The target is a PD-(D/E)XK endonuclease-like domain-containing protein from Bacillales.

Target sequence: MSTKVYSHSRLTTYEACMRMGFHKYVEGRPDPSGLPAIVGKIFHAAFNKVISDGHSPDDAVFASIYEQGGLPEGVRASDLIRMTEFTFRRVSAIQGEFADITSEVHLQLEVAPGIIVQAYLDLIIEDPANDEVLISDLKTSWAPFEAHTTKQLPLYGLLFKEMRGGFVPSSFRGMLIFSRHSNADSEIEFTEELLEETRQWVVELVGRIEAAGTDINNFPMTEDRRKCENCPFTTLCASGYVQGLPGDGVPKDDAEAVLIGQFILFQELALKRMKEGLKAHVKNTQKPIDLPMGQWDFKQSEPSPKIPVEVLRQFAEDHELNVDDVITADNKKVKEWIESDVTGFLKSQATYTSPRSTFSFTDRKEEKSDVSVFV

Starting minibinder sequence: KKREEIEKVYEIMHADMKEAFEEELEKIKDLMSEEDYEKYKKYQEDKIDNTMKNSFERVLAEQEKK

Predicted structure:
Amino acid sequence: MSTKVYSHSRLTTYEACMRMGFHKYVEGRPDPSGLPAIVGKIFHAAFNKVISDGHSPDDAVFASIYEQGGLPEGVRASDLIRMTEFTFRRVSAIQGEFADITSEVHLQLEVAPGIIVQAYLDLIIEDPANDEVLISDLKTSWAPFEAHTTKQLPLYGLLFKEMRGGFVPSSFRGMLIFSRHSNADSEIEFTEELLEETRQWVVELVGRIEAAGTDINNFPMTEDRRKCENCPFTTLCASGYVQGLPGDGVPKDDAEAVLIGQFILFQELALKRMKEGLKAHVKNTQKPIDLPMGQWDFKQSEPSPKIPVEVLRQFAEDHELNVDDVITADNKKVKEWIESDVTGFLKSQATYTSPRSTFSFTDRKEEKSDVSVFV
Amino acid sequence: KKREEIEKVYEIMHADMKEAFEEELEKIKDLMSEEDYEKYKKYQEDKIDNTMKNSFERVLAEQEKK
Repeated sequence: MSTKVYSHSRLTTYEACMRMGFHKYVEGRPDPSGLPAIVGKIFHAAFNKVISDGHSPDDAVFASIYEQGGLPEGVRASDLIRMTEFTFRRVSAIQGEFADITSEVHLQLEVAPGIIVQAYLDLIIEDPANDEVLISDLKTSWAPFEAHTTKQLPLYGLLFKEMRGGFVPSSFRGMLIFSRHSNADSEIEFTEELLEETRQWVVELVGRIEAAGTDINNFPMTEDRRKCENCPFTTLCASGYVQGLPGDGVPKDDAEAVLIGQFILFQELALKRMKEGLKAHVKNTQKPIDLPMGQWDFKQSEPSPKIPVEVLRQFAEDHELNVDDVITADNKKVKEWIESDVTGFLKSQATYTSPRSTFSFTDRKEEKSDVSVFV
Repeated sequence: KKREEIEKVYEIMHADMKEAFEEELEKIKDLMSEEDYEKYKKYQEDKIDNTMKNSFERVLAEQEKK
């Protein structure tokens, strides 16, 4: 076996789902960049042009889009410009008079015996006179998150420490800078304890990966459906959940009920993914998909009439009709009025329907825990 | 060649920036006087046009040096 070089993304892929890691890295199946990754690439290239070459954000984004081959569908050029400008202003405020900035720093180092990790660090901001180092990662995600919820920055801190022969700066921190949000930046201190926890996380996870070898059966599928929502291999897992299912679909005990429940969740996700794929294909080819029993195609809905309420009221009055036949209360607004009514009159007039029981799956809330490092 | 590719990016970006601005105009139309609205609209449209023209010319000039 050749020595494998790990990255944050490779490690987190396996951590999220061992089977996903198997498909991507053992089988080498294609995982083409999705739209978020392409947006990130355009942004990072633009930001680097601003910080390294002194381009305006407008020019940098223009050039970056040209280099990417065009502006992807659903992406606003004005958003990319604003993101670049805001991020540059934030970094400039952090840098101060005496700090050095380096960008796009590639590190590849042995962090434990036989374990090599690489990363591209977006920014390293250094003040050598005060022995201060800030490692920043520039995020293009829509939803901000706290730095302590991932191992990304701690892993970069570990690599930087190893690059310096194990010496930790007097002030050693990481920061997530969210290009889409002006006040969502999140900082983390790289304590010796955190960096050692991160090293052990790498060691334990790599140990599991290498012990699993090349046999798909040693790479279990995740039990957390949320990990599958953006997985590029969900359709490959659909057949993997059929083992042990009752033929009539009726569980005889709790163990079979668990298998059926998991099967339903993954099949629904796989079917949703395939339907979106067919939709995109029909949109691109402008041709329906013909089957013997019918076709997959876009169906145009019949336009609905829209008539102002005041016109309907006058017409009903003029023609001795009941306007209530065409007007109904908006339950959302009614609830708002009840809440605002300090007299309680509306609530006293309300009749409530019996609560309906619906059978559904509810995602479990995530817990903050060091256990995630070891599972 | 390169000019045609860069012109294509210019056209796409310029149209996208105008479209995004039209969406902004729809949100603020009722929040200001008609006079202030028209002044704001003209100012911003002129700014978009000038910015894109200048960016096109600078990017083209830089690419032609290569």

All structures here are modelled, and every effect on binding is predicted from them rather than measured.

## Mutant 1

Does the binder edit Glu5→Arg/Val9→Ser/Ile12→Val damage the interface with the target?

Prediction: Yes, binding likely suffers badly. In the starting design, Val9 on the binder's first helix rests against target Phe62, Ile65 and Tyr66, Ile12 meets target Leu71, and Glu5 only grazes target Tyr66. The mutant has no reliable placement. Shrinking two hydrophobic side chains may leave this nonpolar patch poorly covered, though no single edit can be blamed. The starting design remains the running best.

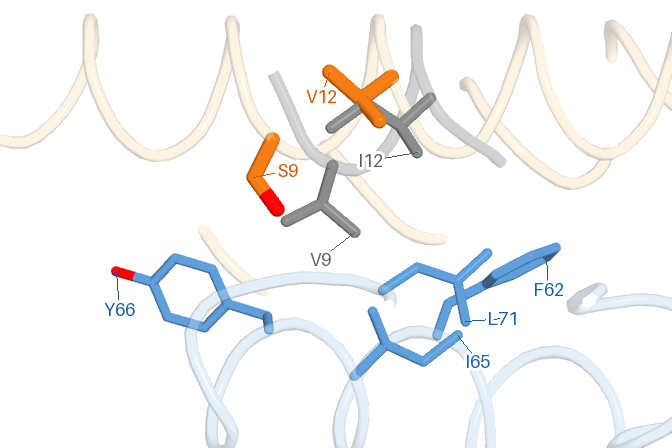
Val9→Ser and Ile12→Val beside target Phe62, Ile65, Tyr66 and Leu71, with old side chains gray, new ones orange and target residues blue. Throughout, dashed lines are the polar contacts of just the one model drawn; some don't hold up in repeat predictions, and the text doesn't count them.

## Mutant 2

What is the net effect on binding when the running best takes Lys2→Arg/Glu23→Ile/Ser55→Leu?

Prediction: A large net loss is expected. Beforehand, binder Glu23 forms a salt bridge with target Arg76, Ser55 hydrogen-bonds to target Asp59, and Lys2 brushes target Tyr66. The mutant's bound position is uncertain, but isoleucine and leucine side chains cannot make those polar bonds, which may explain the loss. The edits are dropped.

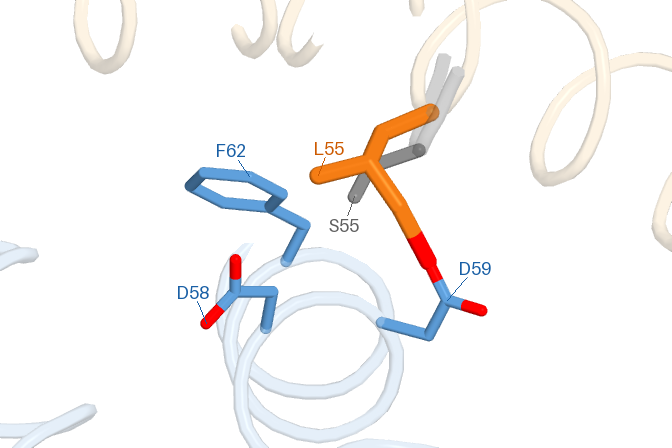
Ser55→Leu near target Asp58, Asp59 and Phe62.

## Mutant 3

How does Glu5→Lys/Ala20→Asp alter the way the binder recognises the target?

Prediction: Modelled recognition is about unchanged. Binder Ala20 simply touches target Arg76, whereas Asp20 forms salt bridges with target Arg76 and Arg82 and lies against Ser78. Binder Lys5 meets target Tyr66 more fully than glutamate does, Asp16 gains a hydrogen bond to target Ser78, and Ser55 reaches target Phe62. However, binder Glu19 loses its salt bridge with Arg76, perhaps offsetting the gains. The running best stays as it is.

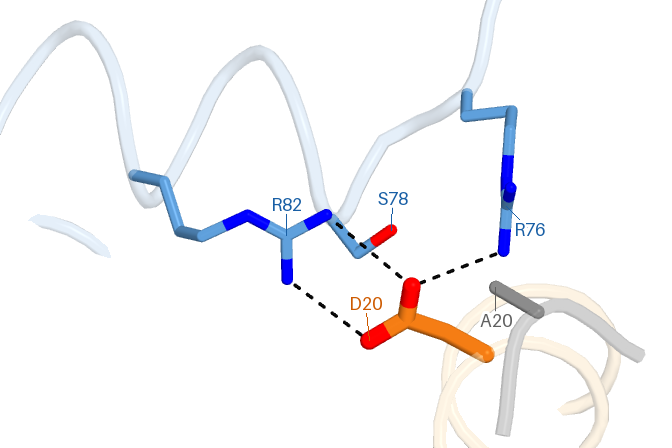
Ala20→Asp with target Arg76, Ser78 and Arg82.

## Mutant 4

Is the interaction with the target likely to be reinforced by Glu5→Val/Val9→Tyr/Gln63→Met?

Prediction: No, it is likely severely undermined. All three original binder residues border target Tyr66, and Val9 also fits against target Phe62 and Ile65. Tyrosine may be too bulky for that space, but with simultaneous edits and no trustworthy model of the complex, the cause stays open. None is kept.

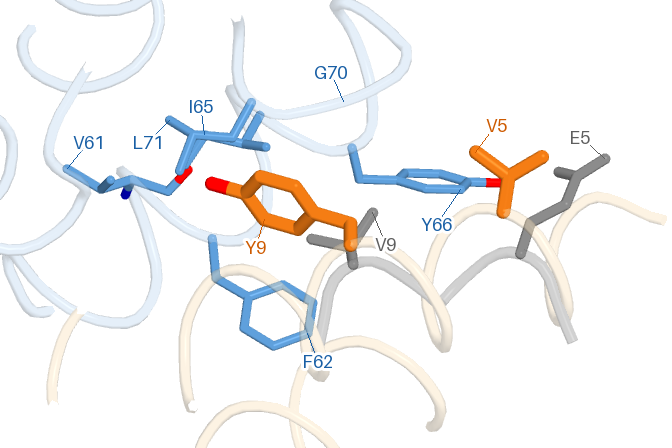
Val9→Tyr and Glu5→Val, laid onto the earlier design's pose, near target Phe62, Ile65, Tyr66 and Leu71.

## Mutant 5

What does Ile12→Glu/Met13→Ile/Gln63→Glu do to the strength of the complex?

Prediction: It is expected to strengthen it. Binder position 12 trades hydrophobic contact with target Leu71 for a hydrogen bond to that loop residue's backbone. Ile13 keeps methionine's contacts with target Phe62 and Ile65 but gives up Ala77, and Glu63 stays against target Tyr66.

The surrounding packing shifts too. Binder Met17 picks up target Phe62 and Ala77, Val9 exchanges target Phe62 and Ile65 for Gly70, and Ile6 leaves target Phe62. The new hydrogen bond or a better hydrophobic fit could account for the gain. All three edits enter the running best.

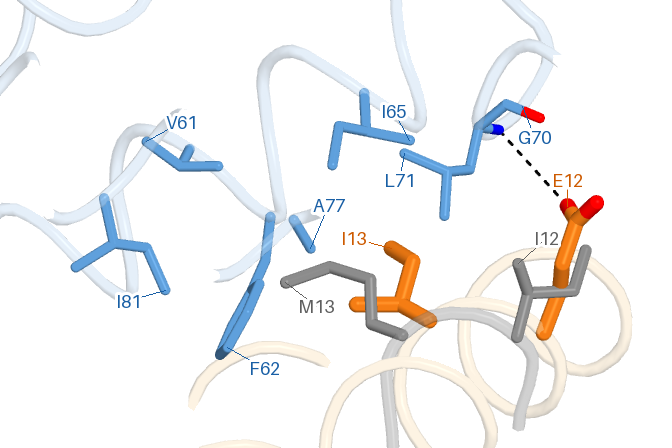
Met13→Ile and Ile12→Glu among target Phe62, Ile65, Gly70, Leu71 and Ala77.

## Mutant 6

Claim: the Glu12→Arg/Glu19→Gly/Ser55→His mutant and the running best bind the target about equally. True or false?

Prediction: False; the mutant is predicted to bind far worse. In the running best, Glu12 bonds to the backbone of target Leu71, Glu19 pairs with target Arg76, and Ser55 bonds to target Asp59 while touching Phe62. No dependable complex emerges after the edits. Glycine removes a charge and tends to loosen helices, and histidine may crowd the serine's site. The edits are discarded.

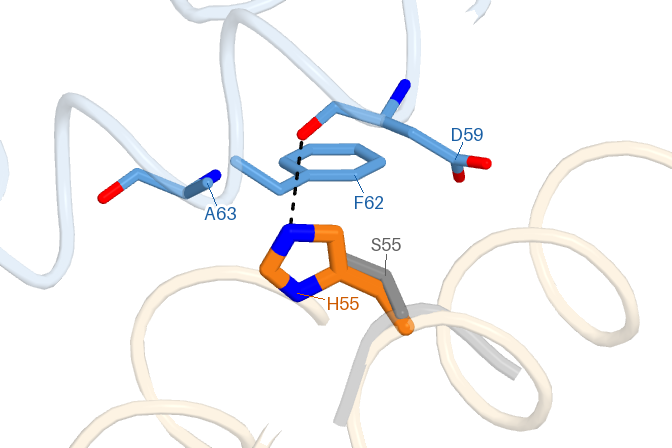
Ser55→His beside target Asp59, Phe62 and Ala63.

## Mutant 7

Does Tyr10→Lys damage the interface between binder and target?

Prediction: Yes, binding likely suffers. Either side chain contacts target Phe62, but a flexible, charged lysine is probably a poorer partner for that ring than aromatic tyrosine. Binder Ile6, Phe56 and Val59 gain contact with Phe62, while Met17 loses target Phe62 and Ala77, and Val9 loses target Gly70. Tyr10 stays.

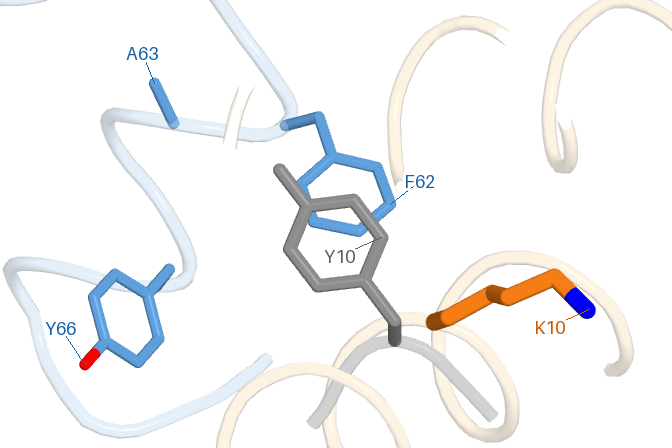
Tyr10→Lys with target Phe62, Ala63 and Tyr66.

## Mutant 8

What is the net effect on binding of making Glu12→Arg in the running best?

Prediction: Essentially no net effect is expected. The hydrogen bond to the backbone of target Leu71 goes, and the long arginine side chain leans on Leu71 instead, apparently a fair exchange. This suggests that the loss in mutant 6 involves the edits at binder position 19 or 55. The running best keeps Glu12.

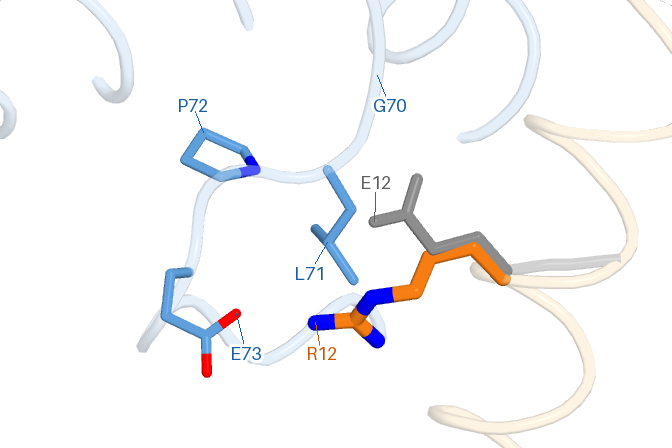
Glu12→Arg near target Gly70, Leu71, Pro72 and Glu73.

## Mutant 9

How does Tyr10→Leu alter the binder's recognition of the target?

Prediction: Modelled recognition worsens sharply. Binder Tyr10 lies against target Phe62, and with leucine there the binder cannot be placed with confidence. Hydrophobicity alone therefore seems insufficient. Since lysine also falls short, though by less, the site may reward both reach and a flat ring, and leucine offers neither. Tyr10 is retained.

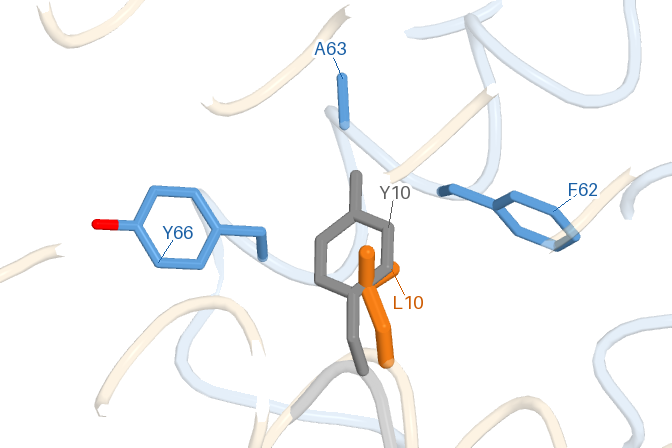
Tyr10→Leu beside target Phe62, Ala63 and Tyr66.

## Mutant 10

Is Ile6→Arg/Val9→Glu/Glu63→Met likely to reinforce the interaction?

Prediction: No, it likely undermines it greatly. Binder Ile6, Val9 and Glu63 all touch target Tyr66, and Val9 also meets target Gly70. The mutant yields no credible bound arrangement. Putting charges in place of two nonpolar side chains plausibly makes this surface costly to bury, although the methionine could contribute. The running best is unchanged.

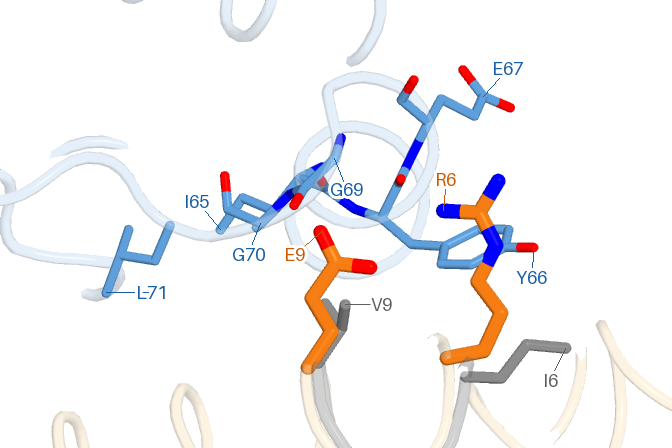
Val9→Glu and Ile6→Arg, laid onto the earlier design's pose, near target Ile65, Tyr66, Glu67 and Gly70.

## Mutant 11

What does Lys1→Ser/Glu5→Lys do to the strength of the complex?

Prediction: It strengthens the modelled complex. Binder position 1 makes no lasting contact with the target before or after, and position 5 goes from none to a glancing touch on target Tyr66. The contacts do not explain the gain, and neither edit can take the credit alone. Both join the running best.

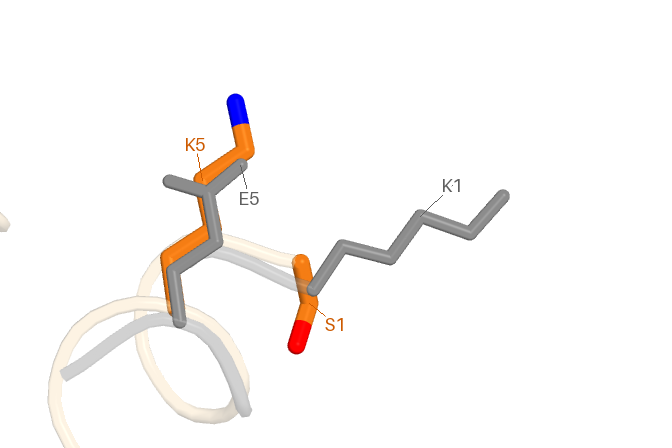
Glu5→Lys and Lys1→Ser, with no target residue close enough to be drawn.

## Mutant 12

Claim: the Ala20→Asp mutant and the running best bind the target about equally. True or false?

Prediction: False; the mutant is predicted to bind better. Binder Asp20 keeps alanine's contact with target Arg76 and adds a salt bridge to it, plus a hydrogen bond to target Ser78. Binder Ser55 also settles against target Asp59. A short carboxylate suits a site offering a positive charge and a hydroxyl group.

The same edit brings no clear benefit in mutant 3, on a different background. There binder Glu19 loses its bridge to Arg76, while here it survives, which may explain the difference. Asp20 is carried forward.

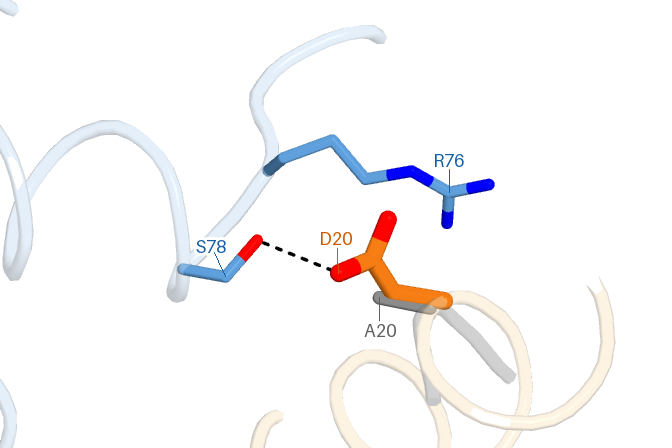
Ala20→Asp with target Arg76 and Ser78.

## Mutant 13

Does Tyr10→Lys damage the interface of this updated running best?

Prediction: Yes, binding likely suffers again. Binder Lys10 still touches target Phe62, now joined by Ile6 and Val9, and Ile13 reaches target Ala77. Yet binder Val9, Asp16 and Met17 lose target Gly70, Leu71 and Ala77, respectively. The echo of mutant 7 suggests that tyrosine helps seat the first helix as a whole. The edit is not kept.

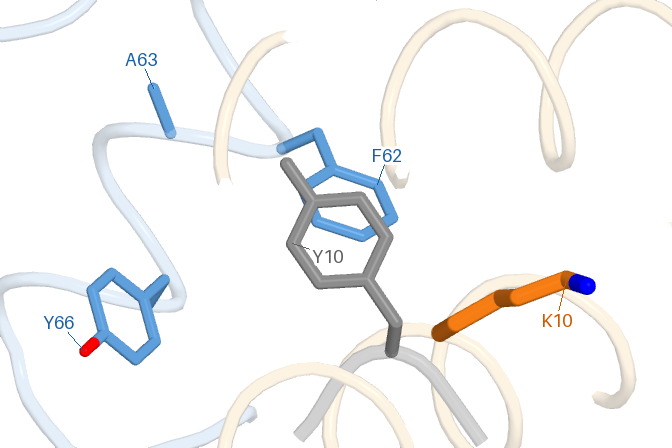
Tyr10→Lys near target Phe62, Ala63 and Tyr66.

## Mutant 14

What is the net effect on binding when the running best takes Tyr10→Lys/Lys53→Gln/Glu62→Lys?

Prediction: A large net loss is expected. Binder Lys62 gains a hydrogen bond and packing with target His55, where glutamate has no stable contact, and position 53 stays out of the interface. Lys10 remains on target Phe62, and its neighbours shift much as in mutant 13, with binder Met17 losing both target Ala77 and Ser78. The loss exceeds that of Tyr10→Lys alone, for reasons the contacts leave unclear. All three edits are dropped.

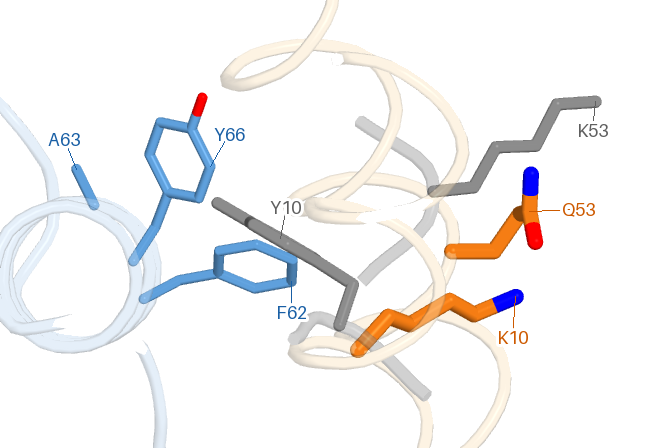
Tyr10→Lys and Lys53→Gln with target Phe62, Ala63 and Tyr66.

## Mutant 15

How does Ser55→Phe alter the way the binder recognises the target?

Prediction: Modelled recognition becomes far worse. Ser55, on the binder's second helix, hydrogen-bonds to target Asp59 and nestles against it and Phe62. Phenylalanine lacks the hydroxyl and is much larger, and the mutant finds no convincing fit. Crowding, the lost bond or both could be responsible, consistent with the leucine and histidine in mutants 2 and 6. Ser55 stays.

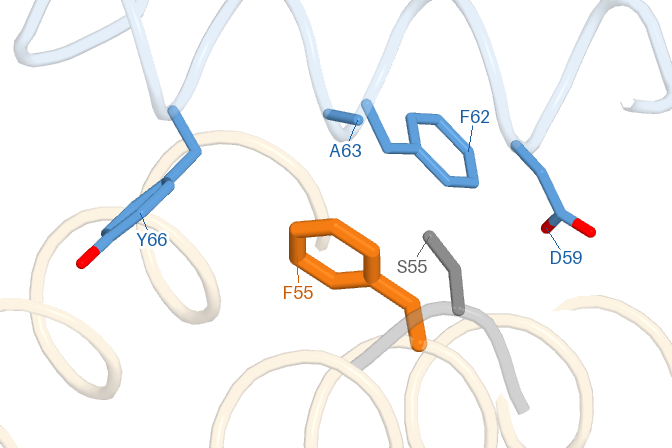
Ser55→Phe beside target Asp59, Phe62, Ala63 and Tyr66.

## The resulting design

The best design overall is mutant 12, which carries Lys1→Ser/Glu5→Lys/Ile12→Glu/Met13→Ile/Ala20→Asp/Gln63→Glu. It is predicted to bind far better than the start, with a confidently modelled interface.

Final sequence: SKREKIEKVYEEIHADMKEDFEEELEKIKDLMSEEDYEKYKKYQEDKIDNTMKNSFERVLAEEEKK

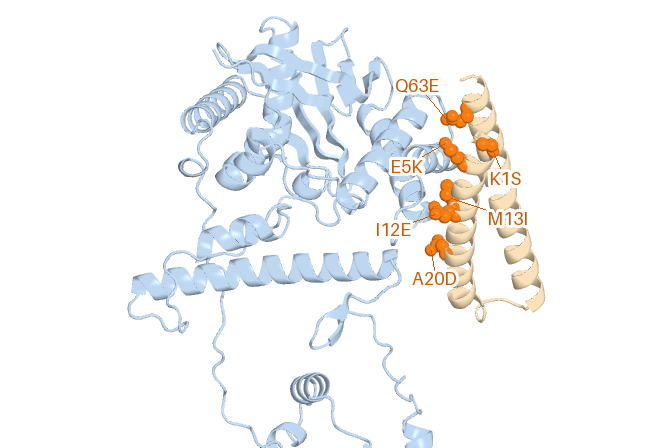
The whole final complex, with the target pale blue, the binder pale orange and side chains that differ from the start as orange spheres.

The predictions favor a binder that covers target Phe62, Ile65 and Tyr66 with largely nonpolar side chains, here Ile6, Val9, Tyr10, Ile13 and Met17, supported by Met52 and Val59. The clearest preferences are for aromatic tyrosine at binder position 10 and small, hydrogen-bonding serine at 55, facing target Asp59 alongside binder Arg58. Around target Arg76, the favored design places acidic Asp16, Glu19, Asp20 and Glu23, though only Asp20 is tested alone. Binder position 12, beside target Leu71, accepts either glutamate or arginine.

The predictions argue against lysine or leucine at binder position 10 and bulky residues at 55. Less certainly, since the evidence comes from combined edits, they also disfavor making Val9 polar, charged or large, and removing the acids that face target Arg76.